# Swapping side chains on a minibinder for a Campylobacter DUF1425 protein

The target was a DUF1425 domain-containing protein from Campylobacter, possibly just one domain of it.

Target sequence: MRNLNHFYSLVDKKLSYKIEWFDKDGFVIKNTIDKNYKNIRLLAKQEYIIQNITSNKQAKKYKIYIK

Starting minibinder, 88 residues: EEEEELEVVQEGVVDAEEAEEVAAEIAASMEAMEVEVEVEAEKVGEGKVRLRYRARIPLGPEGTLMLENEAISNGDQSTALIKLRLIN

In silico complex, binder last:
């Protein structure tokens, strides 16, 4: 059986994510809500960086949802 | 059909007064979900805290997703920085 592990290491993985921001009381900050998941392709041995910035001074927490 | 569910919820705290409590709650929540997580809080300025998470999320036979995240508040802005990497 030839090198199936090498084959898996060459295959990229598709993921979808979204980020929501919340205030200190746990209420979501509506103007920061993405309504759609963002699709990405994560390549083997590659680091993908997500940066999400909000100017809302009430933003104290965030959650990232990945599927 | 199915697995809409690799929804990983991570919380970043930018307020120094709450950082230790939130880190403990996050660690407990992730343990309940069988996600291996390390949480670190570091003061980086006046009333500012960097929380860093390193979570390992099993994807099955295709490997493990490593997620590292931190949140930084800088005056009028808050930034979430999240790094994703497939590991074996």
């Amino acid at each position: 059986m030839r090198n199936l592990n090498h084959f898996y290491s060459l295959v990229d993985k598709k993921l979808s994510y979204k980020i929501e921001w919340f205030d200190k009381d746990g209420f979501v900050i509506k103007n920061t809500i993405d309504k759609n998941y963002k699709n990405i392709r994560l390549l083997a041995k590659q680091e993908y960086i997500i940066q999400n910035i909000t100017s809302n001074k009430q933003a104290k927490k965030y959650k990232i949802y990945i599927k | 059909e199915e697995e809409e569910e690799l929804e990983v919820v991570q919380e970043g705290v930018v307020d120094a007064e709450e950082a230790e409590e939130v880190a403990a709650e996050i660690a407990a929540s992730m343990e309940a979900m069988e996600v291996e997580v390390e949480v670190e809080a570091e003061k980086v300025g006046e009333g500012k805290v960097r929380l860093r998470y390193r979570a390992r999320i099993p994807l099955g036979p295709e490997g493990t997703l490593m997620l590292e995240n931190e949140a930084i508040s800088n005056g009028d802005q808050s930034t979430a920085l999240i790094k994703l990497r497939l590991i074996n």

The site consisted mostly of β-strands. The binder's strand 6 paired with the target through backbone hydrogen bonds, running from target Y48 to T54. Along it, binder A80 rested against target W21 and Y62, and binder I82 against target I19, Y62 and I64. The binder's strand 4 reached target L15, Y62 and I66.

All structures and binding outcomes here were computed, and none was measured. A script made each design from the best one so far, called the reference. Swaps always name binder residues.

## Design 1: M66I and E68G

Neither M66 nor E68, both on strand 4, had a steady contact with the target. Together the swaps were expected to enhance affinity greatly, and this design became the reference.

The binder shifted, and its I66 and G68 formed backbone hydrogen bonds with target I64 and Y62, respectively. The new isoleucine also packed against target I64. Better strand pairing was the likely reason. Isoleucine favors strands, though removing the glutamate may also have mattered.

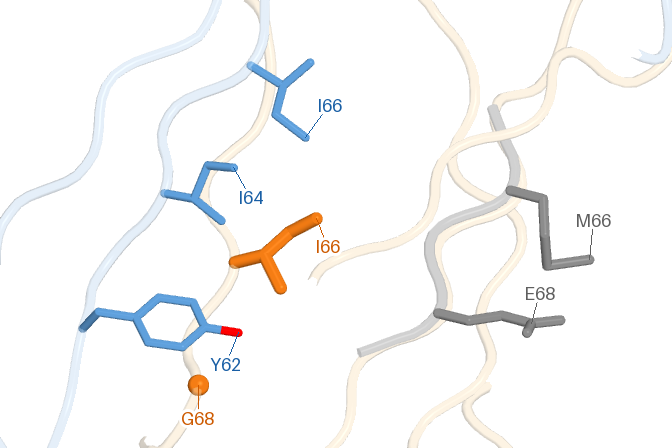
M66I and E68G near target Y62, I64 and I66, with the old binder laid onto the new pose (old side chains gray, new orange, target residues blue). Dashes in these pictures mark polar contacts in a single prediction; only those that persist from model to model count as bonds in the text.

## Design 2: A41E, T64I, I66M and I82L

Binder A41 had no steady contact, while T64 and I66 made backbone bonds to target I66 and I64, respectively. Binder I82 lay against target I50 and Y62. The set was expected to reduce affinity.

Leucine 82 kept its predecessor's contacts, but positions 64 and 66 lost their backbone bonds and only grazed the target. Loosening this stretch probably contributed.

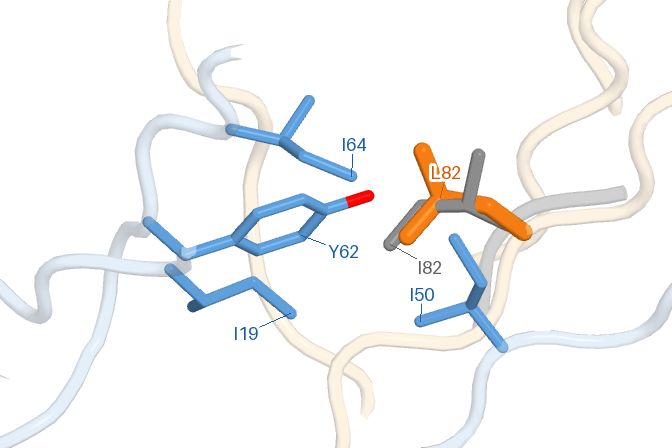
I82L among target I19, I50, Y62 and I64.

## Design 3: E18Y and L59I

E18, on the binder's first helix, formed a salt bridge with target K24, and loop residue L59 touched target K13 and L15. A reduction in affinity was predicted.

Isoleucine kept both neighbors, whereas tyrosine found no lasting partner. The missing charge pair may explain the decline, although contacts around binder T64 and L65 also rearranged.

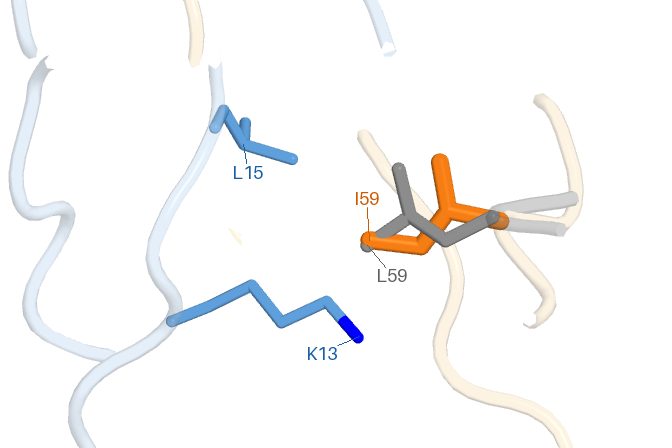
L59I beside target K13 and L15.

## Design 4: V8I, E70Y and S78K

Binder V8 had no steady partner. E70 touched target W21 and held target K60 by a salt bridge and a backbone bond, while S78 met target W21, T54 and A59. These swaps were expected to reduce affinity.

Lysine preserved the contacts at 78, but tyrosine 70 turned to target K61, and binder G68 lost its backbone bond. Weaker pairing along strand 4 was a plausible cause.

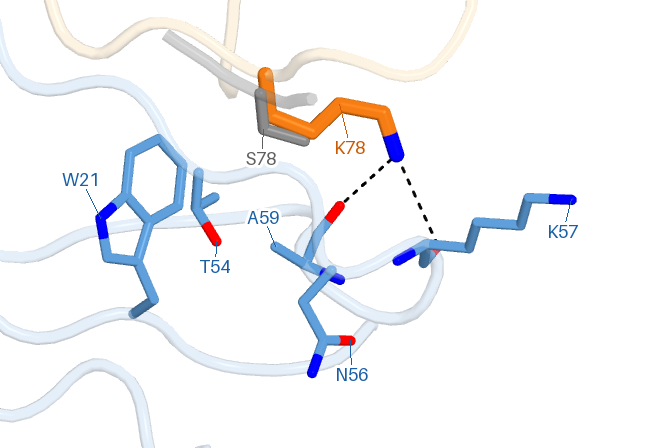
S78K with target W21, T54 and A59.

## Design 5: G68E, D76N, Q77S and K83R

Binder G68 paired with target Y62, and D76 skimmed the loop around target N56. Binder Q77 and K83 leaned on target I53 and E47, respectively. Predicted affinity fell sharply.

Arginine gained a salt bridge to target E47, but the restored glutamate at 68 made no steady contact and the binder moved. This partial reversal of design 1 suggested that glutamate there hindered strand pairing.

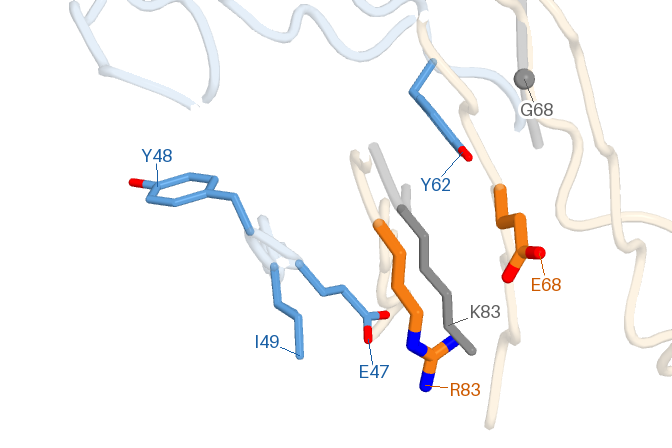
K83R and G68E with target E47, Y48, I49 and Y62.

## Design 6: L67F, L81M and I82F

Binder L67 rested on target K63, L81 made only glancing contacts, and I82 sat against target I50 and Y62. The combination was expected to reduce affinity substantially.

Phenylalanine 82 reached target I19 and I64, and strand 4 gained some backbone bonds while losing the one at G68. The rings may have crowded the site, but the contacts did not clearly explain the loss.

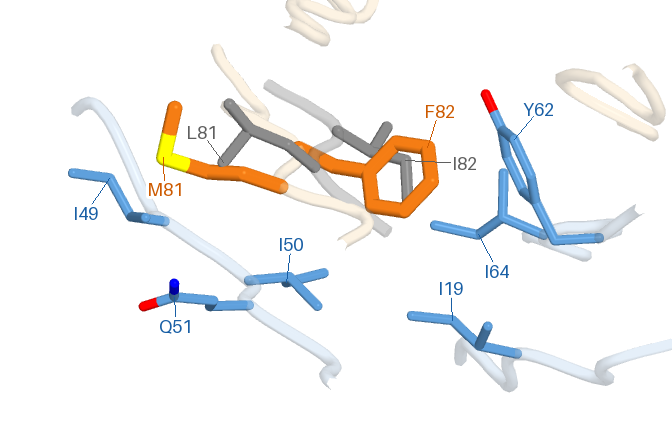
I82F and L81M near target I19, I49, I50, Y62 and I64.

## Design 7: Q10L, G68W and T79M

Binder Q10 and G68 both hydrogen-bonded to target Y62, and T79 lay across target Q51 and I53. Expected to enhance affinity, all three swaps entered the reference.

Leucine packed against target Y62, tryptophan covered target K63, and methionine kept threonine's partners. Added nonpolar contact probably helped, since an aromatic ring can lie along a lysine's hydrocarbon stem, but no swap was tested alone. Position 68 evidently did not have to be small.

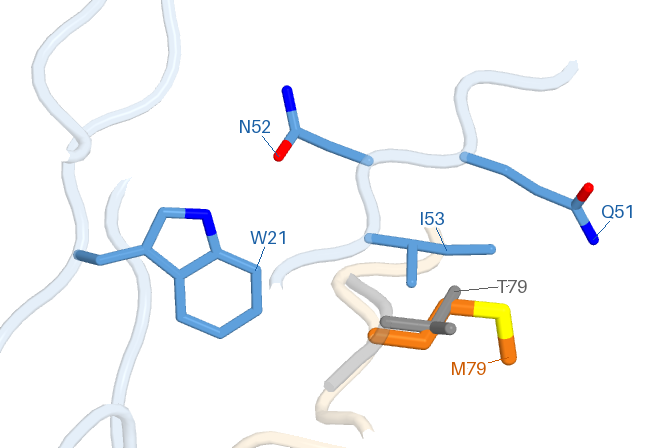
T79M beside target W21, Q51, N52 and I53.

## Design 8: I66D, A80I and K83I

Binder I66 now touched target Y65, A80 nestled against target W21 and Y62, and K83 met target E47. A large reduction in affinity was expected.

The binder could not be placed reliably, so its new contacts were unknown. Aspartate suits strands poorly, isoleucine may have been too bulky at 80, and position 83 lost a positive charge beside an acidic residue.

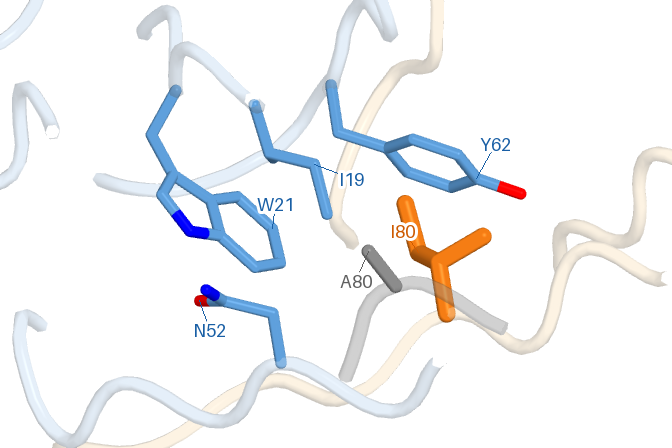
A80I laid onto the earlier design's pose, near target I19, W21, N52 and Y62.

## Design 9: Q77S and S78K

At the start of strand 6, Q77 packed against target I53, while S78 touched target W21 and bonded to target T54 and A59. The pair was expected to reduce affinity markedly.

Serine 77 scarcely reached the target, and lysine 78 came close to target K60. The binder shifted, losing packing at its L6 and L10. Repulsion between the lysines may have contributed in this pose.

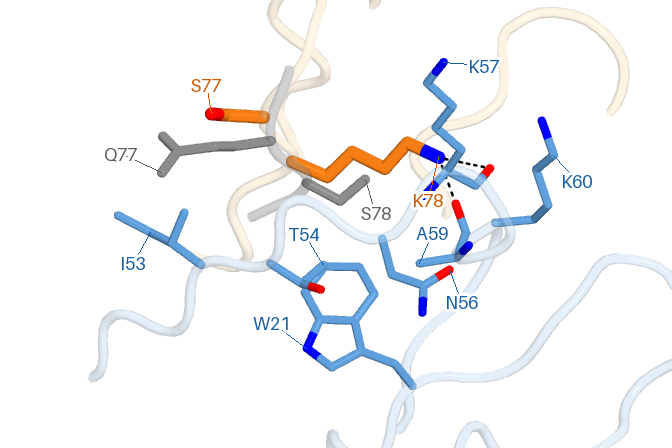
S78K and Q77S with target W21, I53, A59 and K60.

## Design 10: M30F, E70Y, Q77S and S78K

The same pair returned with swaps at M30, a helix residue without steady target contact, and E70, which now touched target K61. This combination was expected to enhance affinity, and all four swaps were carried forward.

Tyrosine 70 packed against target K60 and K61, and lysine 78 no longer showed the close approach of like charges. Phenylalanine 30 stayed out of steady contact, while binder L67 and L84 gained hydrophobic packing. The tyrosine may have helped accommodate the lysine, but M30F could have acted through the fold. Context mattered, as E70Y and S78K had also appeared together in design 4.

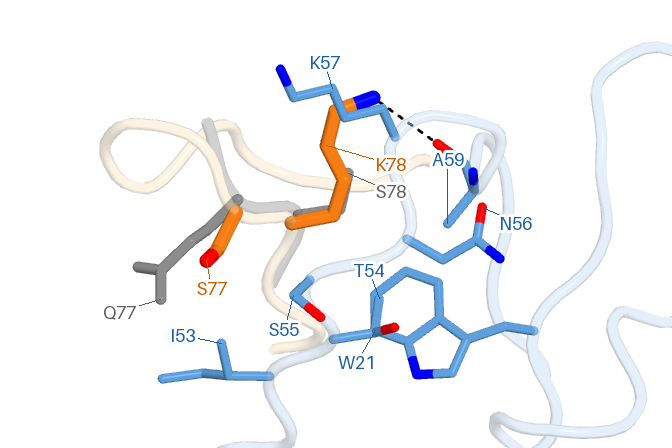
S78K and Q77S with target W21, I53, T54, S55 and A59.

## Design 11: I66W, A71F and A80S

Binder I66 lay on target Y65. Both alanines touched target W21, and A80 also met target Y62. Affinity was predicted to drop steeply.

The two aromatic residues kept their positions' contacts, but serine 80 retained only its backbone bond, and binder K78 lost its bond to target T54. A polar group probably suited the space between the target's rings poorly, and phenylalanine 71 may have displaced its neighbors.

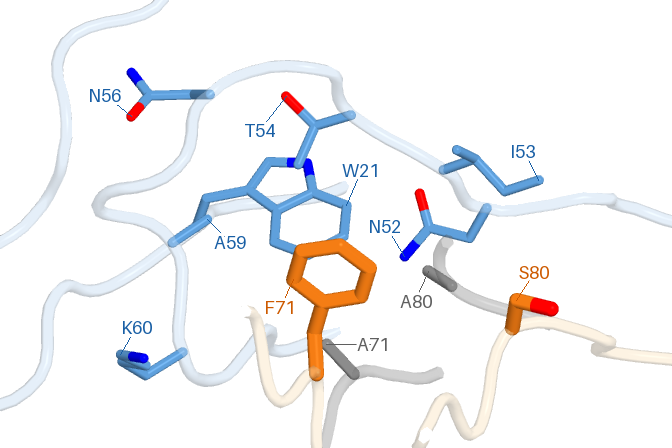
A71F and A80S near target W21, N52, T54, A59 and K60.

## Design 12: E4S, M79V and L81A

Binder E4 formed a salt bridge with target K13. M79 and L81 both touched target Q51, with M79 also on target I53. Expected affinity was essentially unchanged, so the reference stayed.

The salt bridge vanished and the shorter side chains gave up packing, while binder W68, K78 and I82 picked up contacts. Either the lost interactions mattered little or the gains offset them.

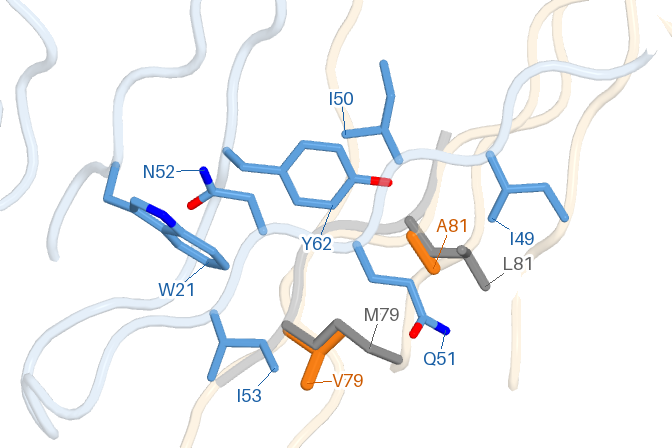
M79V and L81A near target Q51, I53 and Y62.

## Design 13: L10F, E11R, Y70W and L86F

Binder L10 and E11 engaged target Y62, Y70 covered target K60 and K61, and L86 touched target K13. The swaps were expected to reduce affinity considerably.

Tryptophan kept tyrosine's partners, and phenylalanine 86 added target L42 and K45. However, positions 10 and 11 disengaged, and binder I82 also left target Y62. Losing contact around that tyrosine likely outweighed the gains.

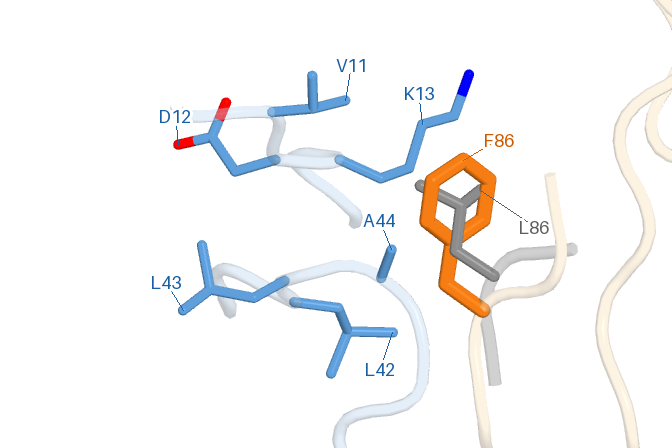
L86F beside target K13 and L42.

## Design 14: I66L, K83E and L84Y

Binder I66 and K83 touched target Y65 and E47, respectively, and L84 sat among target L42, I50 and I66. The prediction was for greatly reduced affinity.

No dependable binding arrangement emerged. Glutamate may have repelled target E47, and tyrosine may have been too large and polar for leucine's hydrophobic niche.

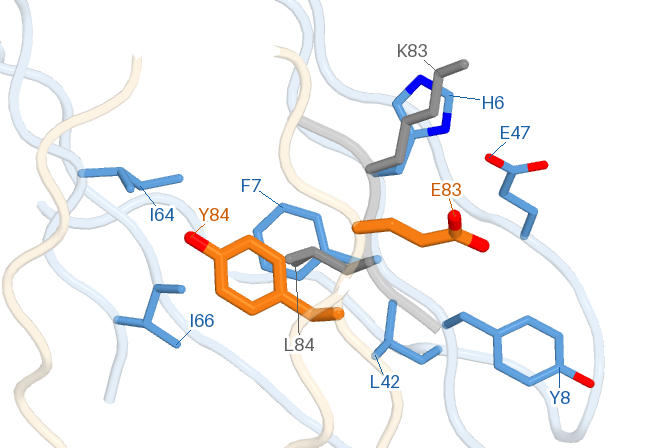
L84Y and K83E with target L42, E47, I64 and I66.

## Design 15: S77D, M79L, I82S and K83F

Along strand 6, S77 brushed the target, M79 lay on target Q51 and I53, I82 contacted target I50, Y62 and I64, and K83 met target E47. Replacing all four was expected to reduce affinity severely.

The modelled complex was too uncertain to interpret. Putting serine into a hydrophobic cluster was a likely cause, though the other swaps may have added to it.

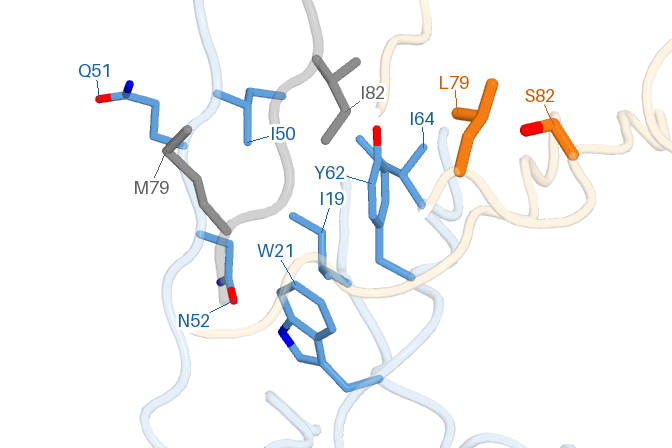
I82S and M79L laid onto the earlier design's pose, near target I50, Q51, Y62 and I64.

## Design 16: L67F and A80L

Binder L67 paired with and packed against target I64, while A80 adjoined target W21 and Y62. Much lower affinity was expected.

Leucine 80 reached further, to target I19, but phenylalanine 67 lost its backbone bond and binder I82 lost its packing against target I50. The extra bulk may have pushed the strands out of alignment.

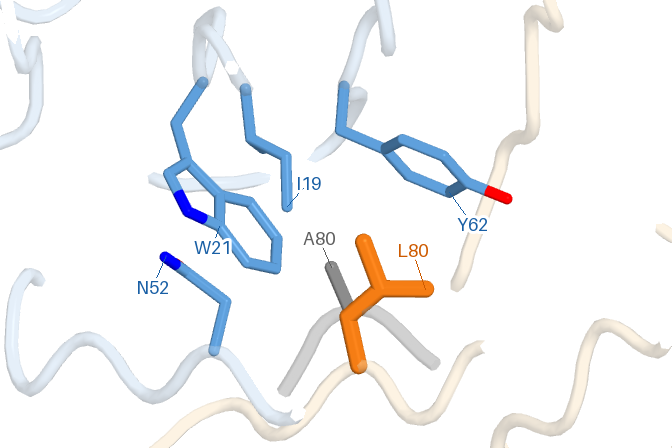
A80L among target I19, W21, N52 and Y62.

## The final design

Design 10 was the best overall, with predicted affinity far above that of the start and a confidently modelled interface. It carried Q10L, M30F, M66I, E68W (by way of glycine), E70Y, Q77S, S78K and T79M.

Final sequence: EEEEELEVVLEGVVDAEEAEEVAAEIAASFEAMEVEVEVEAEKVGEGKVRLRYRARIPLGPEGTLILWNYAISNGDSKMALIKLRLIN

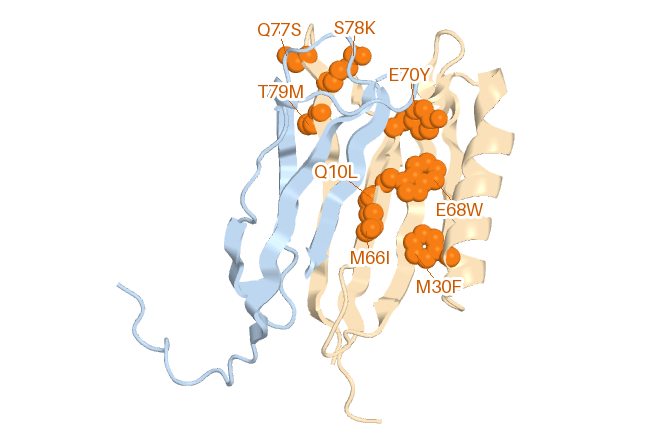
The final complex, with the target pale blue, the binder pale orange and side chains that differ from the start as orange spheres.

## What this target wants from a binder

The predictions favored two paired strands: binder strand 6 along target Y48 to T54, and binder residues 65 to 71 along target K60 to I66. Because swaps came in groups, individual side-chain preferences remained inferences.

At the binder's hydrophobic contact center, the favored residues were a small alanine at 80, isoleucine at 82 and leucines at 67 and 84. Around them, the best design placed aliphatic residues at 10 and 66 against target tyrosines, aromatic rings at 68 and 70 against target lysines, and lysine at 83 beside target E47. Positions 4, 79 and 81 tolerated smaller residues.

The predictions argued against larger or polar residues at 80, 82 and 84, phenylalanine at 67, and acidic residues at 66, 68 and 83. Lysine at 78 was favored in only one combination. Extra contacts often failed to pay off when strand pairing or the packing around target W21 and Y62 was disturbed.